The target is a HIT family protein from the Bacteroidota/Chlorobiota group.

Target sequence: MKKEDCIFCNIESGAIILNNEMGFVIKDKYPQSKGHLLIIPNDHYENYFDLPEDIRNSLWDLADKAKLLCDSELSPPGYNININNGRSAGQIVMHAHIHLIPRYAK

Starting nanobody, numbered sequentially along the chain: QVQLVESGGGVVQPGRSLRLSCAASGFTIGSYRMGWYRQAPGKQRELVASIGTLDPYTNYADSVKGRFTISRDNSKNTMYLQMNSLKPEDTAVYYCARLEFRKRGPLYTVDYWGQGTQVTVSS

Here is the predicted structure of the unmutated complex.
């Protein structure tokens, strides 16, 4: 289900780098590093823990593909995967999403 | 409907330059890895240059490094190939291509080709 005032529910199709039936990948608008990607379900859920199992699994399939894309183009030696759940954990957009953050040599 | 339309080919003398354009429609060019390929008579089609989705990835065949530059203007949905210091061995039909990410086999394969534009370098 989509929400009218949610930016992740209303992403322009041109911003989508990868997708599957249940989710999509975009670049983070405020990247922590080169190649910082967001993996986002199509449907509006505020909290990762509220995601149905099939949607969760679909997002991790996309995360694997997003990681391969980053490997192919940027070859980062490492990655952080981060999920902020709730404002106290730093969640700003209240639509569940997984951060894939490439990390480079110091 | 996905379309790739090349332009800018022609006949030029050795040492001169050409700029090829690939106008894309039916998709957002910045969301895909894109490539320029070429095919000389009697030879297999070969990758000349590619440009990635993540900033900035470019790749070039050894034979064109330092002479050719691939670029993209997302506001015009257009990819370019600037070809400098052209040589007779650069003579070929040049194709614009969209590459699709694949789960199996090669990481990317071409899913759409342009019609091609002839580049002829001769004195």
């Amino acid at each position: 289900m989509k929400k009218e005032d949610c930016i992740f529910c209303n992403i322009e199709s041109g911003a989508i780098i990868l997708n599957n039936e249940m989710g999509f990948v975009i670049k983070d608008k405020y990247p922590q590093s080169k190649g910082h990607l967001l993996i986002i379900p199509n449907d509006h859920y505020e909290n990762y823990f509220d995601l149905p199992e099939d949607i969760r699994n679909s997002l991790w399939d996309l995360a694997d593909k997003a990681k391969l894309l980053c490997d192919s183009e940027l070859s980062p030696p490492g990655y952080n995967i981060n999920i902020n759940n709730g404002r106290s954990a730093g969640q700003i957009v209240m639509h569940a999403h997984i951060h894939l953050i490439p990390r480079y040599a110091k | 409907q996905v379309q790739l339309v090349e332009s800018g080919g022609g006949v030029v003398q050795p040492g001169r330059s050409l700029r090829l354009s690939c106008a894309a429609s039916g998709f957002t060019i910045g969301s895909y890895r894109m490539g320029w390929y070429r095919q000389a008579p009697g030879k297999q089609r070969e990758l000349v240059a590619s440009i990635g989705t993540l900033d900035p990835y470019t790749n070039y065949a050894d034979s064109v490094k330092g002479r050719f530059t691939i670029s993209r203007d997302n506001s015009k949905n257009t990819m370019y190939l600037q070809m400098n210091s052209l040589k007779p061995e650069d003579t070929a039909v040049y194709y614009c291509a969209r590459l699709e990410f694949r789960k199996r086999g090669p990481l990317y394969t071409v899913d759409y080709w342009g019609q091609g534009t002839q580049v002829t370098v001769s004195s």

Every structure and binding effect described here is a computational prediction, not a measurement.

Problem: Predict the effect of Y108W on complex formation. In the binder's CDR3 loop, Tyr108 only grazes the target's Leu69, Ser72 and Glu73.

Solution: Complex formation is predicted to be favoured, so this variant becomes the template, the design that further changes are made on and compared with. Trp108 rests against Leu69 and Glu73 and hydrogen-bonds to Ser72, while the binder's Arg33 gives up its own bond to that serine. The larger ring probably covers this helical surface better.

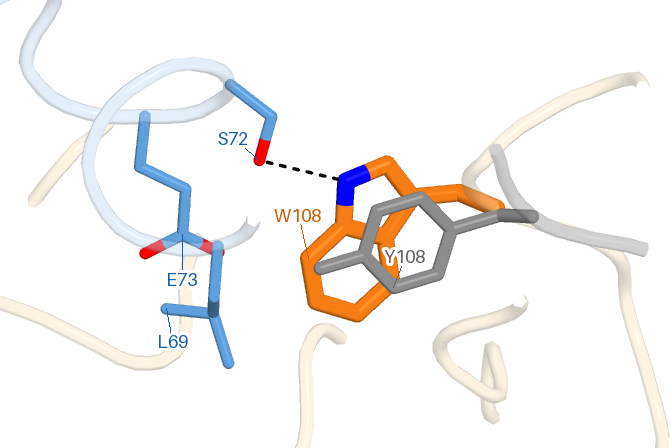
Y108W beside Leu69, Ser72 and Glu73, with the old side chain gray, the new one orange and target residues blue. Dashes in these pictures mark polar contacts in a single prediction; some don't hold up in repeat predictions, and the text doesn't count them.

Problem: State how P56D alters the interaction. The binder's Pro56, in CDR2, has no lasting contact with the target.

Solution: The predicted interaction is diminished, and the template stays. Asp56 finds no partner either, but binder Arg33 loses its packing and salt bridge with target Glu73, and binder Gly30 its backbone hydrogen bond to target Lys27. Removing a rigid proline may shift the neighbouring loops in this design.

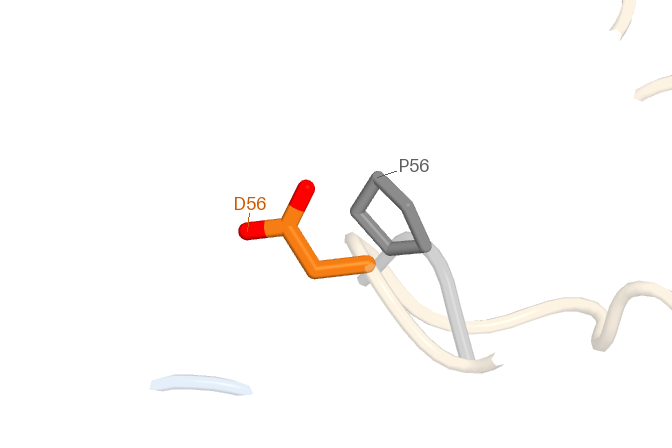
P56D, with no target residue near enough to draw.

Problem: Is G52K a good idea or a bad idea for binding? Gly52, in CDR2, just brushes the target's Glu73.

Solution: Bad idea: predicted binding drops sharply, and the nanobody can no longer be placed reliably on the target. Lysine might seem a natural partner for glutamate, but there may be no room for a long side chain here. The template keeps its glycine.

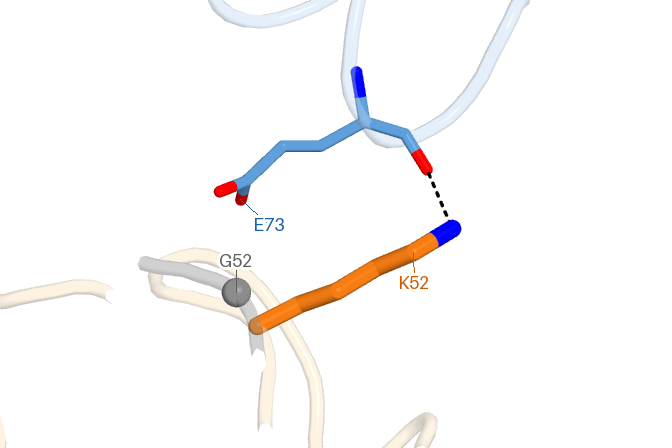
G52K beside the target's Glu73.

Problem: Predict what Y57T does to complex formation. The ring of Tyr57, in CDR2, lies against the target's Glu73.

Solution: Complex formation is predicted to be strongly disfavoured, so Tyr57 stays. Thr57 makes only glancing contact with target Glu73 and Leu74. Threonine is probably too short to replace the broad surface that a ring offers the glutamate.

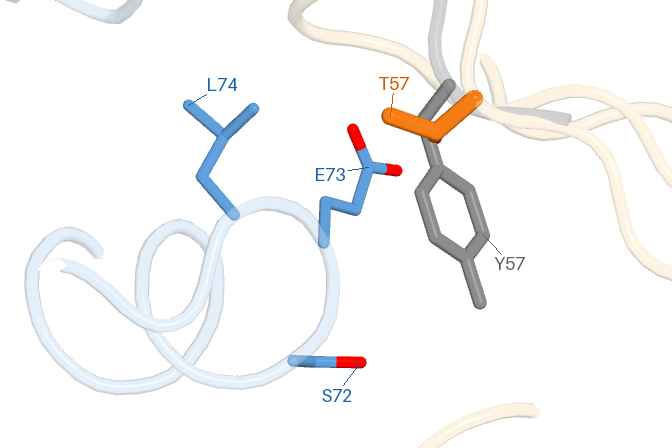
Y57T with target residues Ser72, Glu73 and Leu74.

Problem: State how S31F alters the interaction. Ser31, in CDR1, hydrogen-bonds to the backbone of the target's Gly14.

Solution: The modelled interaction is greatly diminished, and the change is dropped. No dependable bound structure emerges. Phenylalanine has no hydroxyl to make that bond, and its bulk probably fits poorly so near the target's main chain.

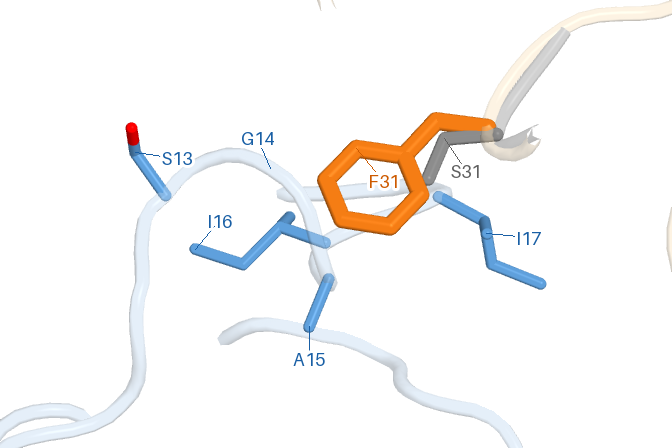
S31F laid onto the earlier design's pose, beside target residues Ser13 through Ile17.

Problem: How about R33K, good or bad for binding? Arg33, in CDR1, lies against the target's Glu73 and forms a salt bridge with it.

Solution: Bad: binding is predicted to fall steeply, with no convincing arrangement of the complex, and Arg33 is retained. Lysine keeps the positive charge, so charge alone seems insufficient. Arginine's longer reach and flat, hydrogen-bonding tip are likely what suit this glutamate.

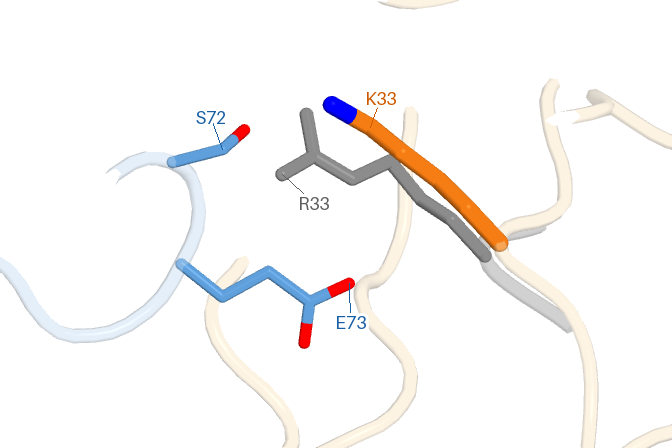
R33K near the target's Ser72 and Glu73.

Problem: Predict the outcome of D55L/K103R for complex formation. Asp55, in CDR2, skims target Lys34. Lys103, in CDR3, forms a salt bridge with target Asp61 and leans on Lys65.

Solution: Complex formation is predicted to be heavily disfavoured, and neither change is kept. The binder's position becomes too uncertain to read contacts from. Losing a negative charge near Lys34 could hurt, as could fitting a bulkier group beside Asp61, but this round cannot separate them.

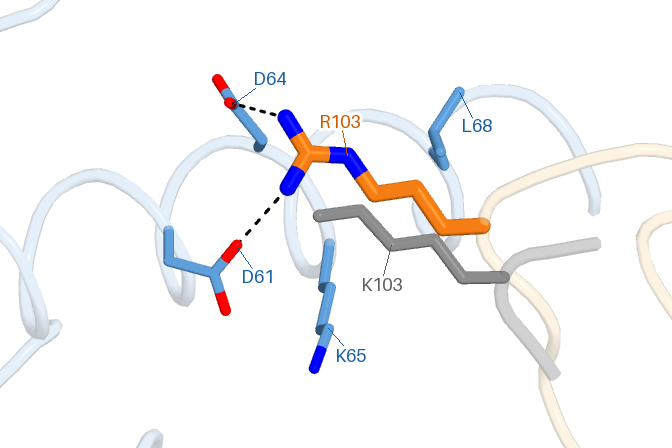
K103R among target residues Asp61, Asp64, Lys65 and Leu68.

Problem: State how T53K alters the interaction. Thr53, in CDR2, sits against the target's Ile17 and makes backbone hydrogen bonds to its Lys27 and Glu73.

Solution: The computed interaction is much weaker, without a trustworthy binding geometry, so the template is unchanged. A long, positive side chain is probably a poor match for a spot between nonpolar Ile17 and positively charged Lys27.

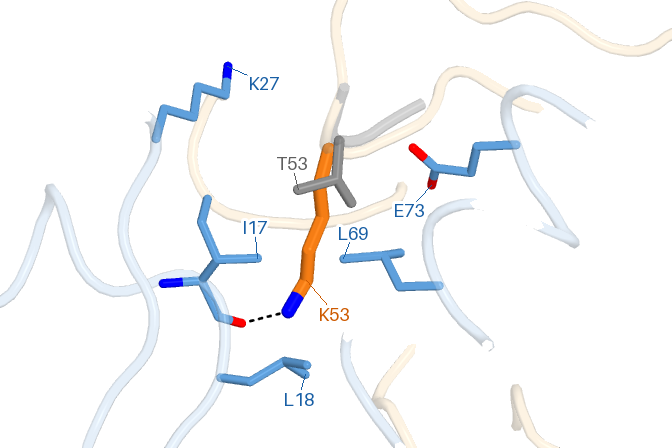
T53K with target residues Ile17, Leu18, Lys27, Leu69 and Glu73.

Problem: Is D55S a good or bad idea for binding? The binder's Asp55 has only that faint contact with target Lys34.

Solution: Bad idea: expected binding drops a long way, and no clear bound position is found. Asp55 stays. Its slight contact does not explain so large an effect, though attraction to Lys34 may matter even without close packing.

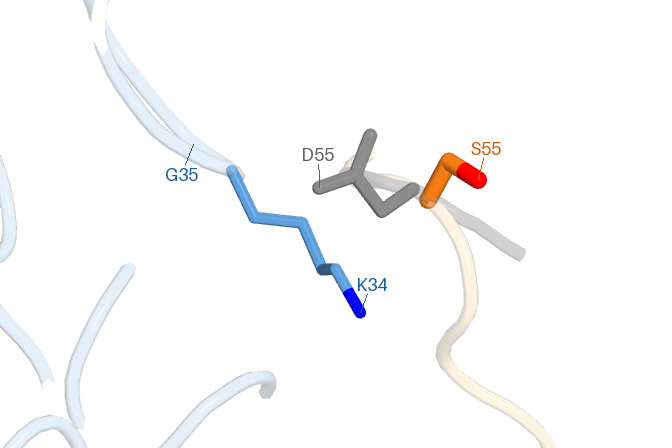
D55S beside the target's Lys34 and Gly35.

Problem: Predict how F101L affects complex formation. Phe101, in CDR3, nestles among the target's Leu18, Lys65, Leu68 and Leu69.

Solution: Complex formation is predicted to be favoured, and Leu101 joins Trp108 in the template. It packs against Lys65 and Leu69 and adds a backbone hydrogen bond to Lys65. Elsewhere, binder Ser31 now touches target Ile17, Arg33 regains its bond to target Ser72, and Lys103 forms a salt bridge with target Asp64, although Gly30 loses its bond to target Lys27. A smaller hydrophobic side chain may let the whole binder settle more comfortably.

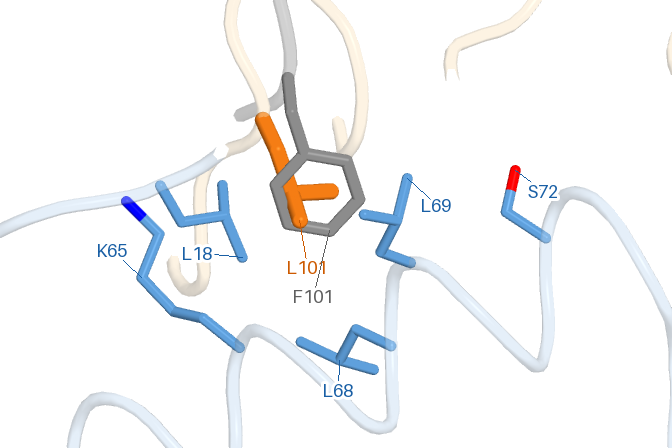
F101L among target residues Leu18, Lys65, Leu68, Leu69 and Ser72.

Problem: State how Y57S alters the interaction. In the new template, Tyr57 still rests on the target's Glu73.

Solution: The interaction is predicted to be diminished, and tyrosine is kept. Ser57 scarcely reaches Glu73. Binder Leu54 gains contact with target Lys27, but Ser31 leaves target Ile17, and Arg33 loses its bond to target Ser72 and its packing against Glu73. As with threonine, a small hydroxyl side chain seems unable to stand in for the ring.

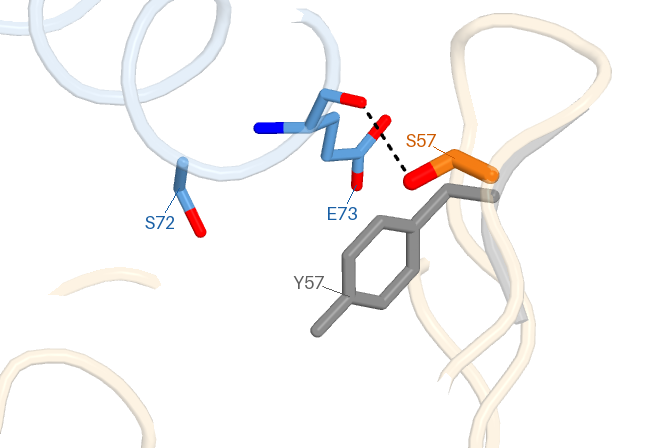
Y57S near the target's Ser72 and Glu73.

Problem: What about L101Y, good or bad for binding? The binder's Leu101 contacts target Lys65 and Leu69, with a backbone hydrogen bond to the lysine.

Solution: Bad: predicted affinity plunges, leaving no credible model of the complex, and Leu101 remains. Tyrosine brings back the bulk of phenylalanine and adds a hydroxyl, which is probably costly to bury among the target's leucines.

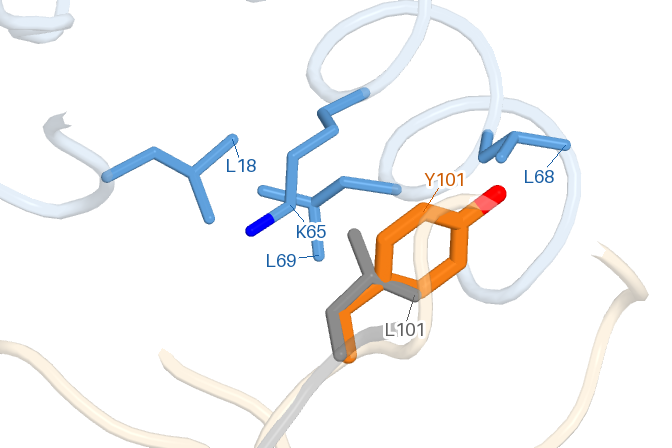
L101Y laid onto the earlier design's pose, with target Leu18, Lys65, Leu68 and Leu69.

Problem: Predict the effect of R102Y on complex formation. Arg102, in CDR3, makes no persistent contact with the target.

Solution: Complex formation is predicted to be strongly disfavoured, so the change is discarded. Tyr102 does not engage the target either. Binder Leu54 gains packing against target Glu73, while Ser31 slips off target Ile17 and Lys103 off target Lys65. These shifts hardly explain the size of the loss, which may involve loop shape or charge.

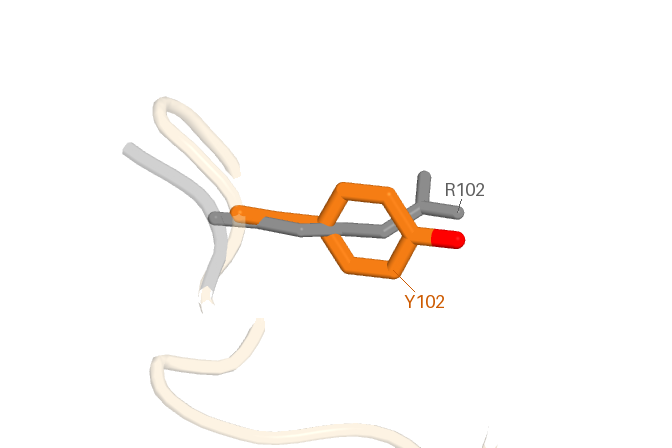
R102Y, with no target residue within drawing range.

Problem: State how S31G alters the interaction. The binder's Ser31 now touches target Ile17 as well as bonding to the backbone of Gly14.

Solution: The predicted interaction is severely diminished, and the binder's placement becomes uncertain. Ser31 stays. Glycine removes the side chain altogether, and since phenylalanine also fares badly, the site seems to call for something small that can hydrogen-bond.

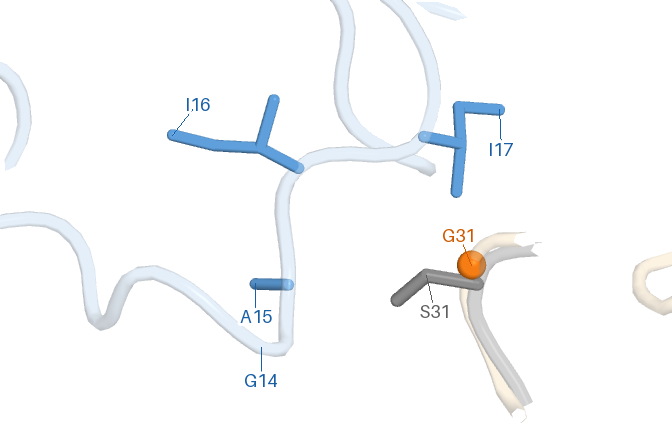
S31G laid onto the earlier design's pose, beside target residues Gly14 through Ile17.

Problem: Is Y57K/L101M a good or bad idea for binding? The binder's Tyr57 covers target Glu73, while its Leu101 packs against target Lys65 and Leu69 and makes a backbone bond to Lys65.

Solution: Bad idea: modelled binding falls sharply, and the template stands. Lys57 still lies against Glu73, and Met101 contacts target Leu68 and Leu69 but lets go of Lys65. Binder Asp55 gains a salt bridge to target Lys34, yet Lys103 loses its bridges to target Asp61 and Asp64, and Arg33 its packing against Glu73. A loosened CDR3 grip may be responsible, but neither change can be blamed alone.

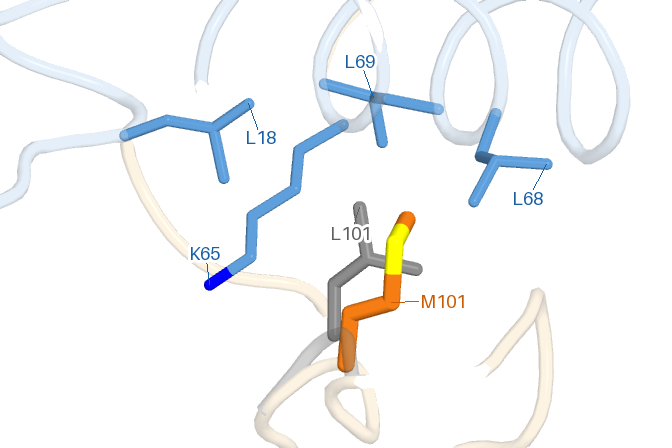
L101M with target residues Leu18, Lys65, Leu68 and Leu69.

Problem: Predict the outcome of T53V/P56D for complex formation. In the template, Thr53 makes backbone hydrogen bonds to target Lys27 and Glu73, and Pro56 now rests on target Lys34.

Solution: Complex formation is predicted to be favoured, and both changes enter the template. Val53 keeps the backbone bonds and packs against target Ile17, while Asp56 has no stable contact. Valine is shaped like threonine with a methyl in place of the hydroxyl, which plausibly suits Ile17. P56D alone was unfavourable, but on an earlier template, and T53V is not tested alone, so the credit belongs to the pair.

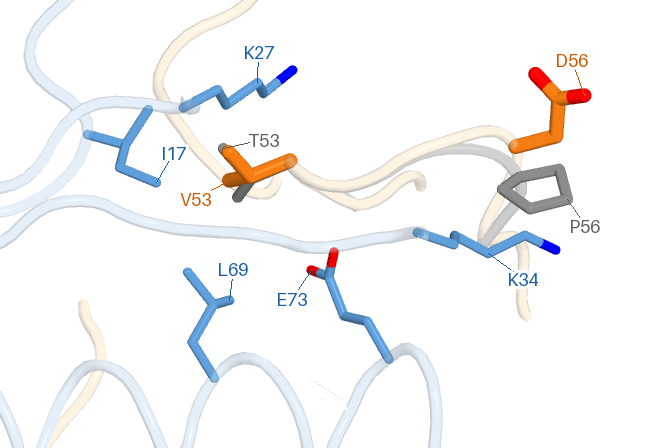
T53V/P56D with target residues Ile17, Lys27, Lys34, Leu69 and Glu73.

Problem: State how L101I alters the interaction. The binder's Leu101 now touches target Leu18, Lys65, Leu68 and Leu69, and retains its backbone bond to Lys65.

Solution: It leaves the predicted interaction essentially unaltered, so the template keeps leucine. Ile101 packs against Lys65, Leu68 and Leu69 without the Leu18 contact or the backbone bond, and binder Lys103 gains packing against target Asp64. A compact, branched hydrophobic side chain seems to matter more than that particular bond.

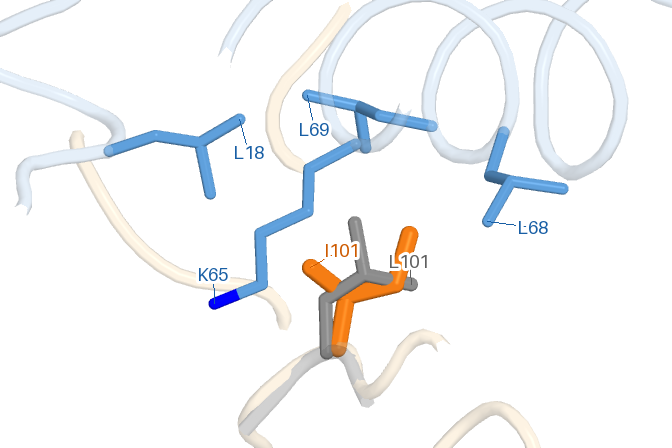
L101I among target residues Leu18, Lys65, Leu68 and Leu69.

Problem: And S31G/W108Y, good or bad for binding? Binder Ser31 bonds to the backbone of target Gly14 and touches Ile17. Binder Trp108 lies on target Leu69 and Ser72, hydrogen-bonding to the serine.

Solution: Bad: computed binding drops steeply, and both changes are set aside. Gly31 has no lasting contact, and Tyr108 only skims target Leu69, Ser72 and Glu73. Binder Arg33 loses its packing against target Glu73, and Lys103 its hold on target Asp61 and Lys65. Each of these residues is the poorer option in an earlier single change, so both probably contribute.

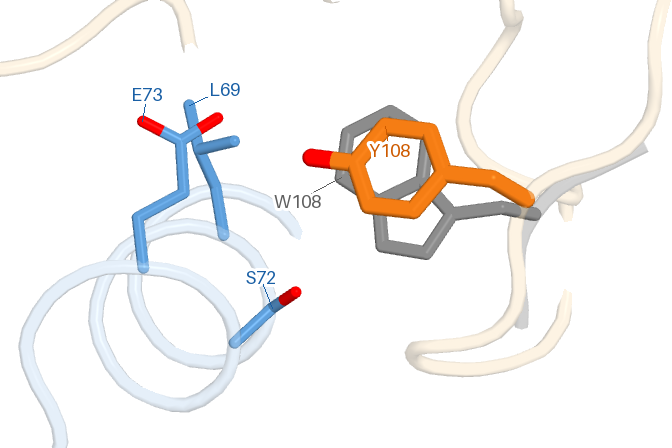
W108Y beside the target's Leu69, Ser72 and Glu73.

Problem: Predict what Y57T/W108Y does to complex formation. The binder's Tyr57 rests on target Glu73, and its Trp108 covers target Leu69 and bonds to Ser72.

Solution: Complex formation is predicted to be strongly disfavoured, and the template is unchanged. Thr57 hardly reaches target Glu73 and Leu74, while Tyr108 keeps a bond to Ser72 but loses the packing. Binder Ser31 gains a bond to the backbone of target Ile16, but Arg33 loses its bond to Ser72, and Leu101 its packing against target Lys65. The likely cost is lost aromatic surface at both positions.

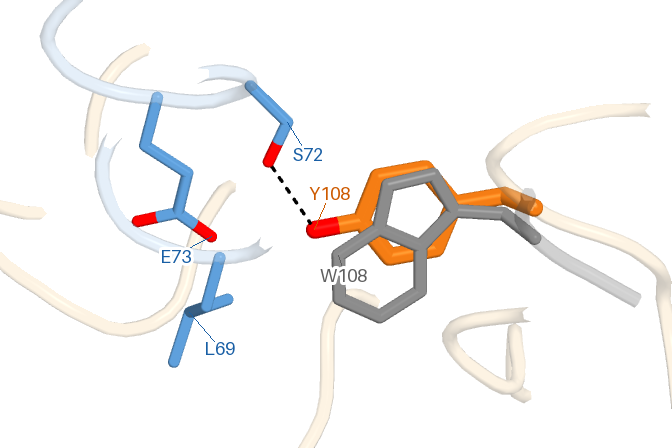
W108Y with target residues Leu69, Ser72 and Glu73.

The best design overall carries T53V/P56D/F101L/Y108W. It is predicted to bind far better than the starting nanobody, and its interface is modelled with confidence.

Final sequence: QVQLVESGGGVVQPGRSLRLSCAASGFTIGSYRMGWYRQAPGKQRELVASIGVLDDYTNYADSVKGRFTISRDNSKNTMYLQMNSLKPEDTAVYYCARLELRKRGPLWTVDYWGQGTQVTVSS

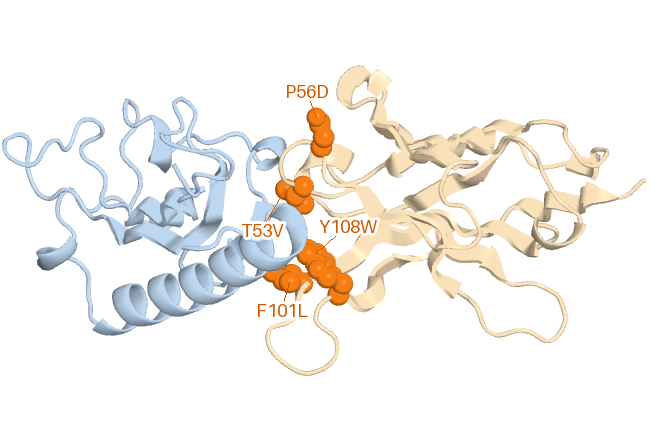
The final complex, with the target pale blue, the binder pale orange and the side chains of T53V/P56D/F101L/Y108W as orange spheres.

So what does this target want from a binder? Along its helical stretch from Asp61 to Leu74, the predictions favour well-sized hydrophobic side chains flanked by positive charges. On the binder, that means leucine or isoleucine at 101 and tryptophan at 108, with Leu54 and Leu107 adding nonpolar contact. Binder Lys103 pairs with target Asp61 and Asp64 at one end. At the other, target Glu73 is held by the binder's Arg33, the ring of Tyr57 and the backbone of positions 53 and 54.

Near the target's Gly14 and Ile17, the predictions favour small binder residues: a hydrogen-bonding serine at 31, and valine at 53, which comes paired with aspartate at 56. They argue against lysine at 33, 52 or 53, tyrosine at 101, short polar side chains at 57, and glycine or phenylalanine at 31. They also favour keeping the binder's Asp55 and Arg102, where the replacements tried are costly even though there is little direct contact to lose.